The starting design is an 82-residue minibinder against a sarcosine oxidase subunit gamma family protein from Rhizobium.

Target sequence: MSEQTASMDLRKSTSIERRAPVEKRDRTLDDGTRMTLRTGGALVQLLSRPGSVDEAWLRQSIDVSSPVDLRHFSPGQWLLVSNNPLDQTAIAHELRDTVDLVDQSHGRVRLELAGPNVQAMLGYATGLDLHSGLKASTMTLFGHIGVHLTSIGPDVYELIVLRSFVESLVEEIERMCRMPQRLPQKEVGDFKRL

Starting binder sequence: MKKGKVVEKGGKPYVLVQEIPDEPDWVSVSAISPELVEKLREKGYEAGDIYVSEDFDPSRLLDSPNVEISKEELEEILEELE

A model of the two together, with the target as the first chain:
Amino acid sequence: MSEQTASMDLRKSTSIERRAPVEKRDRTLDDGTRMTLRTGGALVQLLSRPGSVDEAWLRQSIDVSSPVDLRHFSPGQWLLVSNNPLDQTAIAHELRDTVDLVDQSHGRVRLELAGPNVQAMLGYATGLDLHSGLKASTMTLFGHIGVHLTSIGPDVYELIVLRSFVESLVEEIERMCRMPQRLPQKEVGDFKRL
Amino acid sequence: MKKGKVVEKGGKPYVLVQEIPDEPDWVSVSAISPELVEKLREKGYEAGDIYVSEDFDPSRLLDSPNVEISKEELEEILEELE
Repeated sequence: MSEQTASMDLRKSTSIERRAPVEKRDRTLDDGTRMTLRTGGALVQLLSRPGSVDEAWLRQSIDVSSPVDLRHFSPGQWLLVSNNPLDQTAIAHELRDTVDLVDQSHGRVRLELAGPNVQAMLGYATGLDLHSGLKASTMTLFGHIGVHLTSIGPDVYELIVLRSFVESLVEEIERMCRMPQRLPQKEVGDFKRL
Repeated sequence: MKKGKVVEKGGKPYVLVQEIPDEPDWVSVSAISPELVEKLREKGYEAGDIYVSEDFDPSRLLDSPNVEISKEELEEILEELE
């Protein structure tokens, strides 16, 4: 494989035309990392009104039929994430006295990274010590790009990034996945995972 | 570096508009009005629903714009909603 020509596939338009939606993407990178852009689900920002709303209370108060993941975003803010659409009107009505809701499904992009090398690459790129175990979701920098990072399974992480930075993030990830090829690990790559 | 401008309608916050570096014809918008969201959709933008209280402070969304739109189309939409 080949060249860096694949790096141009998520470019933003520079004209004054409407911006196109982000297309679903699924690819295997040079070190075997599988990268998947997640679309079609729900990504909802929850913002507490003044006062204290704890995460345990919020988890008990969200009554939905689909699997969801409530992730810490910042003080008083969470992301409610699902691979399926959610009835956001019903959730907003139920929680109307305690939180505000802003649908971020179009303002942010979910990017899943899977593979045996992902933890090490993320540690290098973010400066986080991921070796010592699972962390709660966190806001951090991947290089110079702000991302929300979640561990969602063994060797599987999800990055959530503003739509305007997704092309830069993908290019940076591709670059970093090429860097491990300079280490003596030639007998590992290309095996199937999970 | 990030600059946001709150546009008010009827004395209440309506939308937060932020410039995008190196993109002179585009802005990032944090829409907090259902009326604005519907207009964005009519223009073909993918915009999500908003469920915020009347006293919501749009500055809480400086790092969370929910749509990018051309300045020209945003100006047209805001004029139509006058």

Binder loop residues Asp49 to Ser53 run along the target strand from Asp100 to Asp103. Nearby, binder Phe56, Arg60 and Leu61 gather around target Leu47, while binder Glu23 and Glu68 form salt bridges with target Arg19. All structures and binding outcomes here are computed, and none has been measured in a lab.

When binder aspartate 49 to glutamine is modeled, the complex is about as stable as before. Both residues hydrogen-bond to target Asp103 from backbone to backbone, which may explain the tolerance. The starting design remains the current lead.

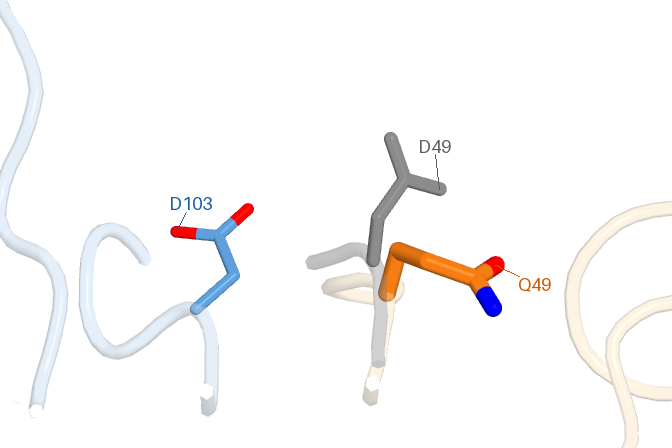
Aspartate 49 to glutamine beside target Asp103, with the old side chain in gray, the new one in orange and target residues in blue. Here and below, any dashes link polar atoms that lie close in one sampled model; the description keeps to bonds found in a majority of the models.

Tyrosine 51 to proline yields a binder predicted to grip far less firmly, and it is dropped. Tyr51 rests against target Gln88, Thr89, Ala92 and Leu101, hydrogen-bonds to Thr89 and pairs with the Leu101 backbone. The variant has no reliable placement. Proline lacks an amide hydrogen and restricts the chain, so it probably disrupts that pairing.

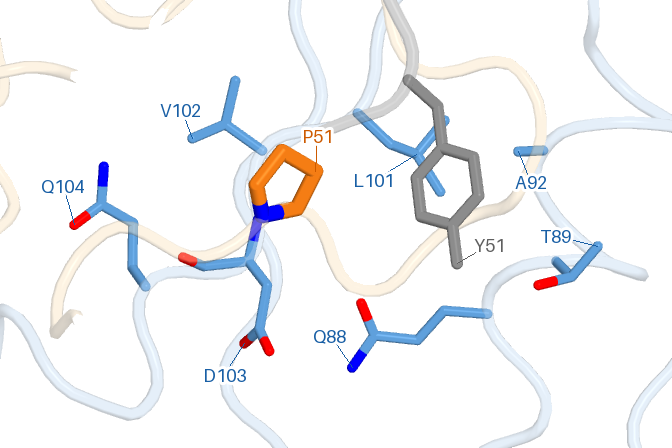
Tyrosine 51 to proline, overlaid on the earlier pose near target Gln88, Thr89, Ala92 and Leu101.

Changing tyrosine 51 to methionine leaves predicted binding roughly as is. Met51 gives up target Thr89 but keeps the other packing and the Leu101 backbone bond, so the aromatic ring and its hydroxyl appear dispensable. The lead is unchanged.

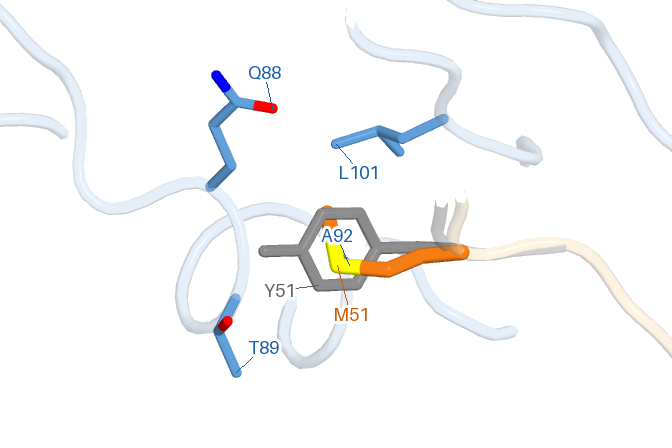
Tyrosine 51 to methionine, with target Gln88, Thr89, Ala92 and Leu101.

Predicted affinity improves after tyrosine 51 to aspartate, and this becomes the current lead. Asp51 retains the target Leu101 backbone bond and Ala92 contact, and its short carboxylate side chain hydrogen-bonds to Gln88, where tyrosine only packs. Elsewhere, binder Ile20 gains contact with target Arg19 and Ser164, and binder Pro21 with target Phe165, while binder Trp26 leaves target Ile16. The benefit may come from both the polar bond and this resettling.

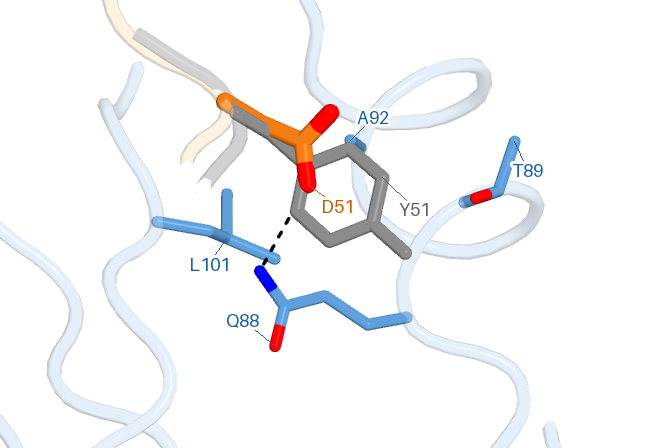
Tyrosine 51 to aspartate, with target Gln88, Thr89, Ala92 and Leu101.

Arginine 60 to phenylalanine with glutamate 73 to glutamine is expected to weaken the complex greatly. In the current lead, Arg60 lies against target Leu47 and hydrogen-bonds to the Ser48 backbone, while Glu73 only grazes target Arg18. The variant finds no dependable pose and is set aside. Phenylalanine cannot make arginine's hydrogen bond, a plausible cause, though the mutations are not separated.

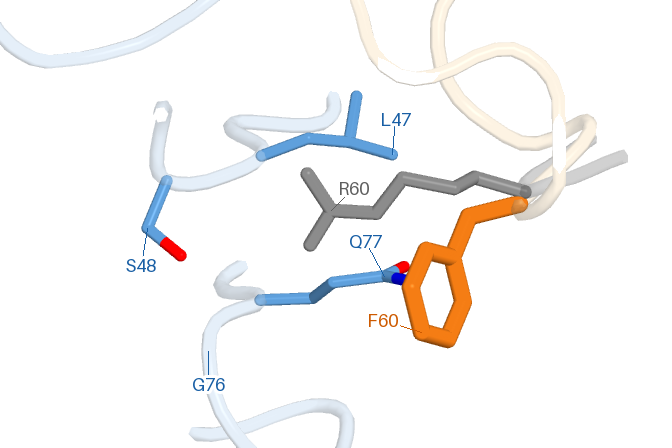
Arginine 60 to phenylalanine, overlaid on the earlier pose near target Leu47, Ser48, Gly76 and Gln77.

With proline 21 to histidine and aspartate 63 to alanine, the modeled complex is destabilized, so neither is kept. His21 loses proline's contact with target Phe165, whereas Ala63 preserves the backbone bond to target Arg108. The binder shifts, parting its Ile20 from target Arg19 and its Lys43 from target Arg18. Either mutation could be responsible.

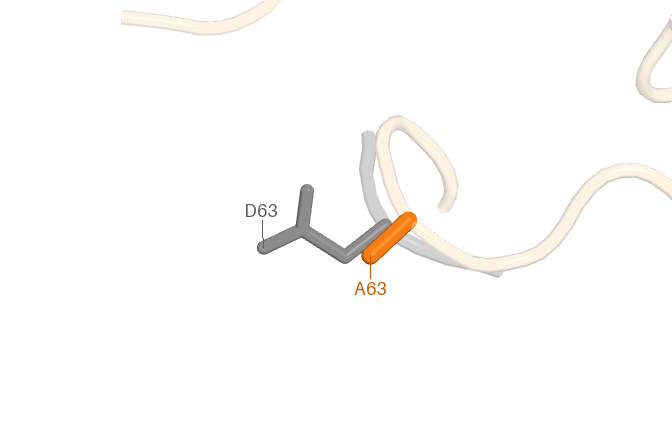
Aspartate 63 to alanine, with no target residue close enough to draw.

Glutamate 46 to glutamine plus glutamate 73 to phenylalanine gives a binder predicted to hold more firmly, and both carry forward into the current lead. Gln46 still leans on target His106 but lacks glutamate's hydrogen bond to it. Phe73 has no consistent target partner, and binder Tyr45 leaves target Arg18. The contacts do not explain the gain, and neither mutation can take sole credit.

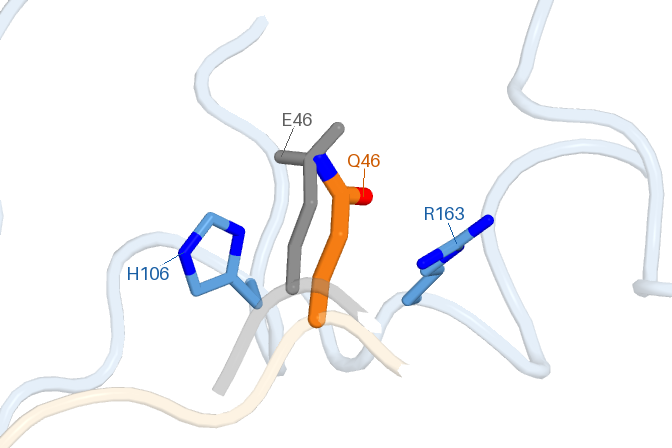
Glutamate 46 to glutamine, with target His106 and Arg163.

The predicted effect of alanine 47 to leucine in the binder is to weaken binding sharply, so alanine stays. Both side chains merely brush target His106. The larger leucine may disturb the binder's own loop, but the contacts show no cause.

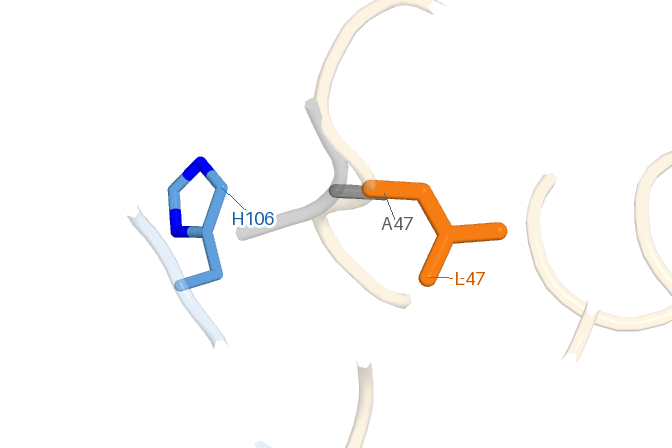
Alanine 47 to leucine, with target His106.

Computed affinity is much reduced after glutamine 46 to glutamate with aspartate 49 to asparagine, and the pair is discarded. Glu46 regains its hydrogen bond to target His106 and adds a salt bridge with Arg18. Asn49 keeps the backbone bonds that Asp49 makes to target Gln88 and Asp103 in the current lead. The loss is unexplained, a reminder that added contacts need not mean a better prediction.

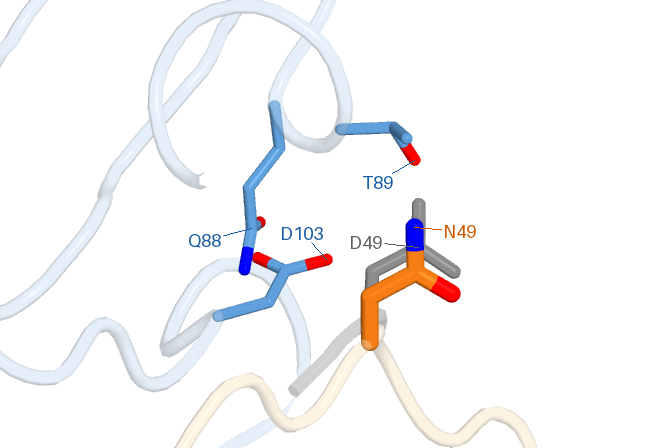
Aspartate 49 to asparagine, with target Gln88, Thr89 and Asp103.

Isoleucine 20 to tryptophan is expected to leave the complex far weaker. In the current lead, Ile20 only skims target Ser164, and with tryptophan the binder cannot be placed with confidence. There may be too little room for the bulky ring, so isoleucine is retained.

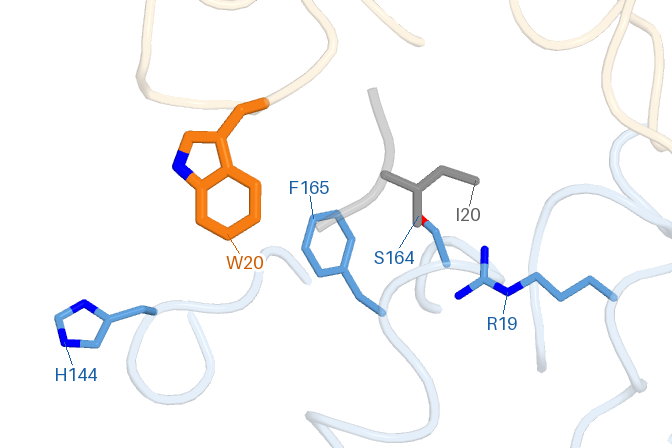
Isoleucine 20 to tryptophan, overlaid on the earlier pose near target Arg19, His144, Ser164 and Phe165.

When glutamate 68 to aspartate and phenylalanine 73 to glutamate are modeled together, the complex is strongly destabilized, and the lead stands. Asp68 loses the salt bridge to target Arg19 and lies only loosely near Arg163 and Ser164. Position 73 has no lasting contact either way. Aspartate may be too short to reach Arg19, although restoring Glu73 could also contribute.

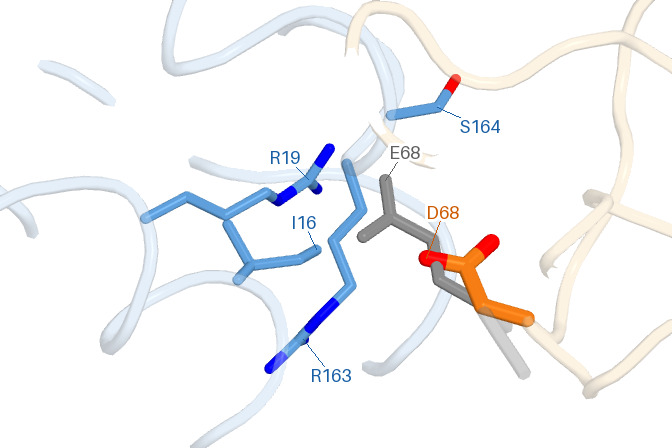
Glutamate 68 to aspartate, with target Ile16, Arg19, Arg163 and Ser164.

Arginine 60 to glutamine produces a much looser predicted grip and is not adopted. With no trustworthy pose, nothing is seen to replace arginine's contacts with target Leu47 and Ser48. This mutation is made alone, so it points directly to Arg60. Glutamine can donate hydrogen bonds but, like phenylalanine, lacks arginine's reach and positive charge, either of which may matter.

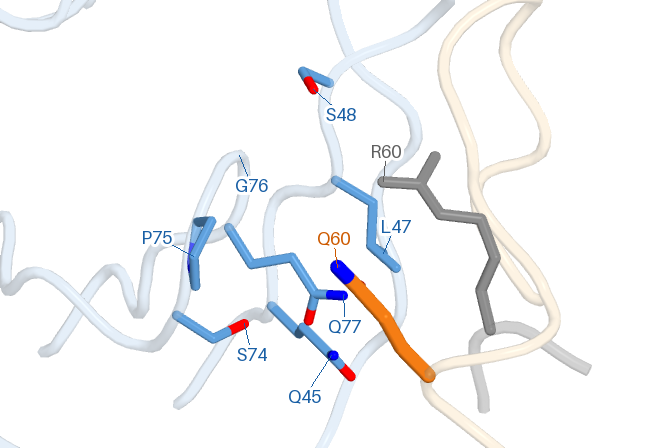
Arginine 60 to glutamine, overlaid on the earlier pose near target Gln45, Leu47, Ser48 and Gln77.

Aspartate 49 to asparagine with serine 70 to proline weakens predicted binding severely, so both are left behind. Position 49 keeps its backbone bonds to target Gln88 and Asp103, and neither residue at 70 engages the target steadily. Proline could distort the binder strand it sits in, but Asn49 also appears in an earlier weakened design.

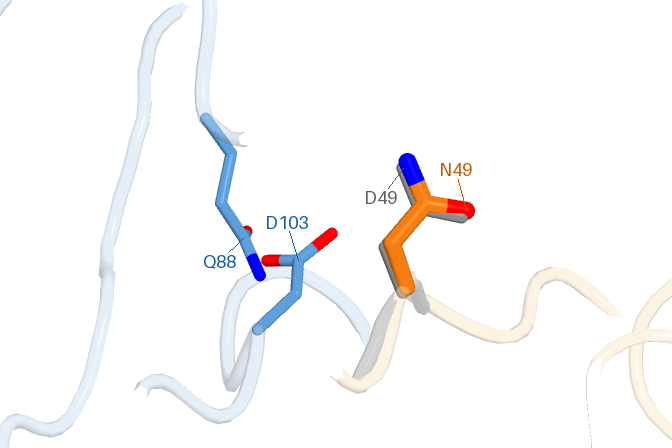
Aspartate 49 to asparagine, with target Gln88 and Asp103.

Modeled affinity falls steeply after phenylalanine 56 to leucine, and phenylalanine stays. Phe56 covers target Leu47 and Asp100, whereas Leu56 hardly reaches Asp100. The pose moves, binder Asp49 and Asp51 lose their bonds to target Gln88, and binder Leu61 leaves target Val102. The ring seems to brace the neighboring interface in a way the smaller leucine cannot.

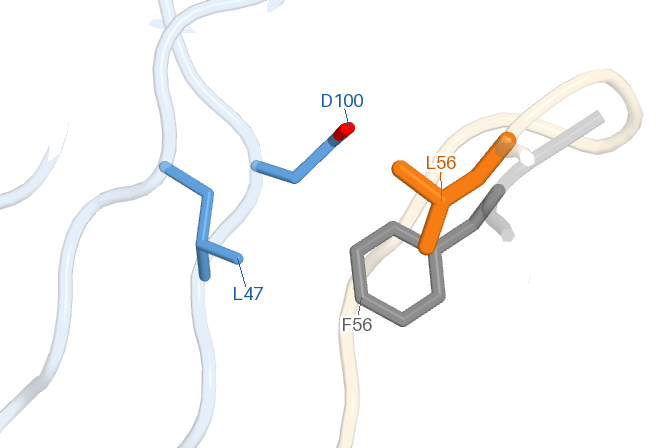
Phenylalanine 56 to leucine, with target Leu47 and Asp100.

Glutamine 46 to glutamate with serine 70 to proline is expected to weaken the complex markedly, and the current lead holds. Glu46 recovers the hydrogen bond to target His106 and Pro70 comes just within reach of target Ile16, which does not account for the drop. Glu46, Asn49 and Pro70 fare badly in every pairing with one another, but none is introduced alone.

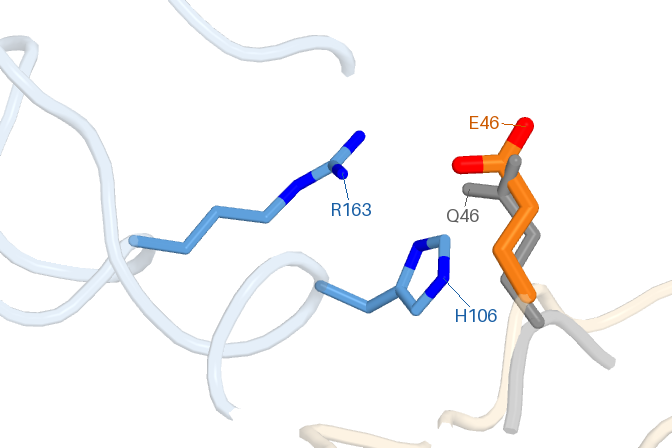
Glutamine 46 to glutamate, with target His106 and Arg163.

The best design overall carries tyrosine 51 to aspartate, glutamate 46 to glutamine and glutamate 73 to phenylalanine. It is predicted to bind far better than the starting design, with a confidently modeled interface.

Final binder sequence: MKKGKVVEKGGKPYVLVQEIPDEPDWVSVSAISPELVEKLREKGYQAGDIDVSEDFDPSRLLDSPNVEISKEFLEEILEELE

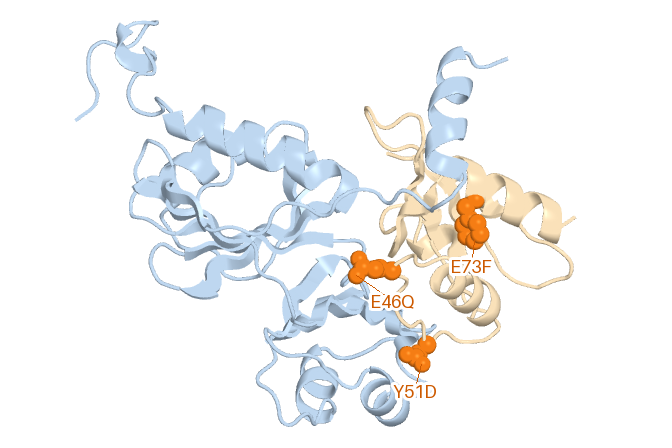
The whole final complex, with the target in pale blue, the binder in pale orange and side chains that differ from the start as orange spheres.

For this target, the predictions favor a binder whose residues 49 and 51 pair with the backbone of target Asp103 and Leu101. At 51 they prefer aspartate, which bonds to target Gln88, and tolerate tyrosine or methionine. Around target Leu47, they favor aromatic Phe56 and long, positively charged Arg60, which also reaches the Ser48 backbone. Binder Ile50 and Leu61 supply hydrophobic cover for target Val102, though neither is varied. With less certainty, the predictions favor a full-length glutamate at 68 facing target Arg19, and Gln46 together with Phe73. They disfavor proline at 51, leucine at 56, loss of Arg60, and added bulk at binder positions 20 and 47. Asn49, Pro70, and His21 with Ala63 are suspect only on the evidence of paired mutations.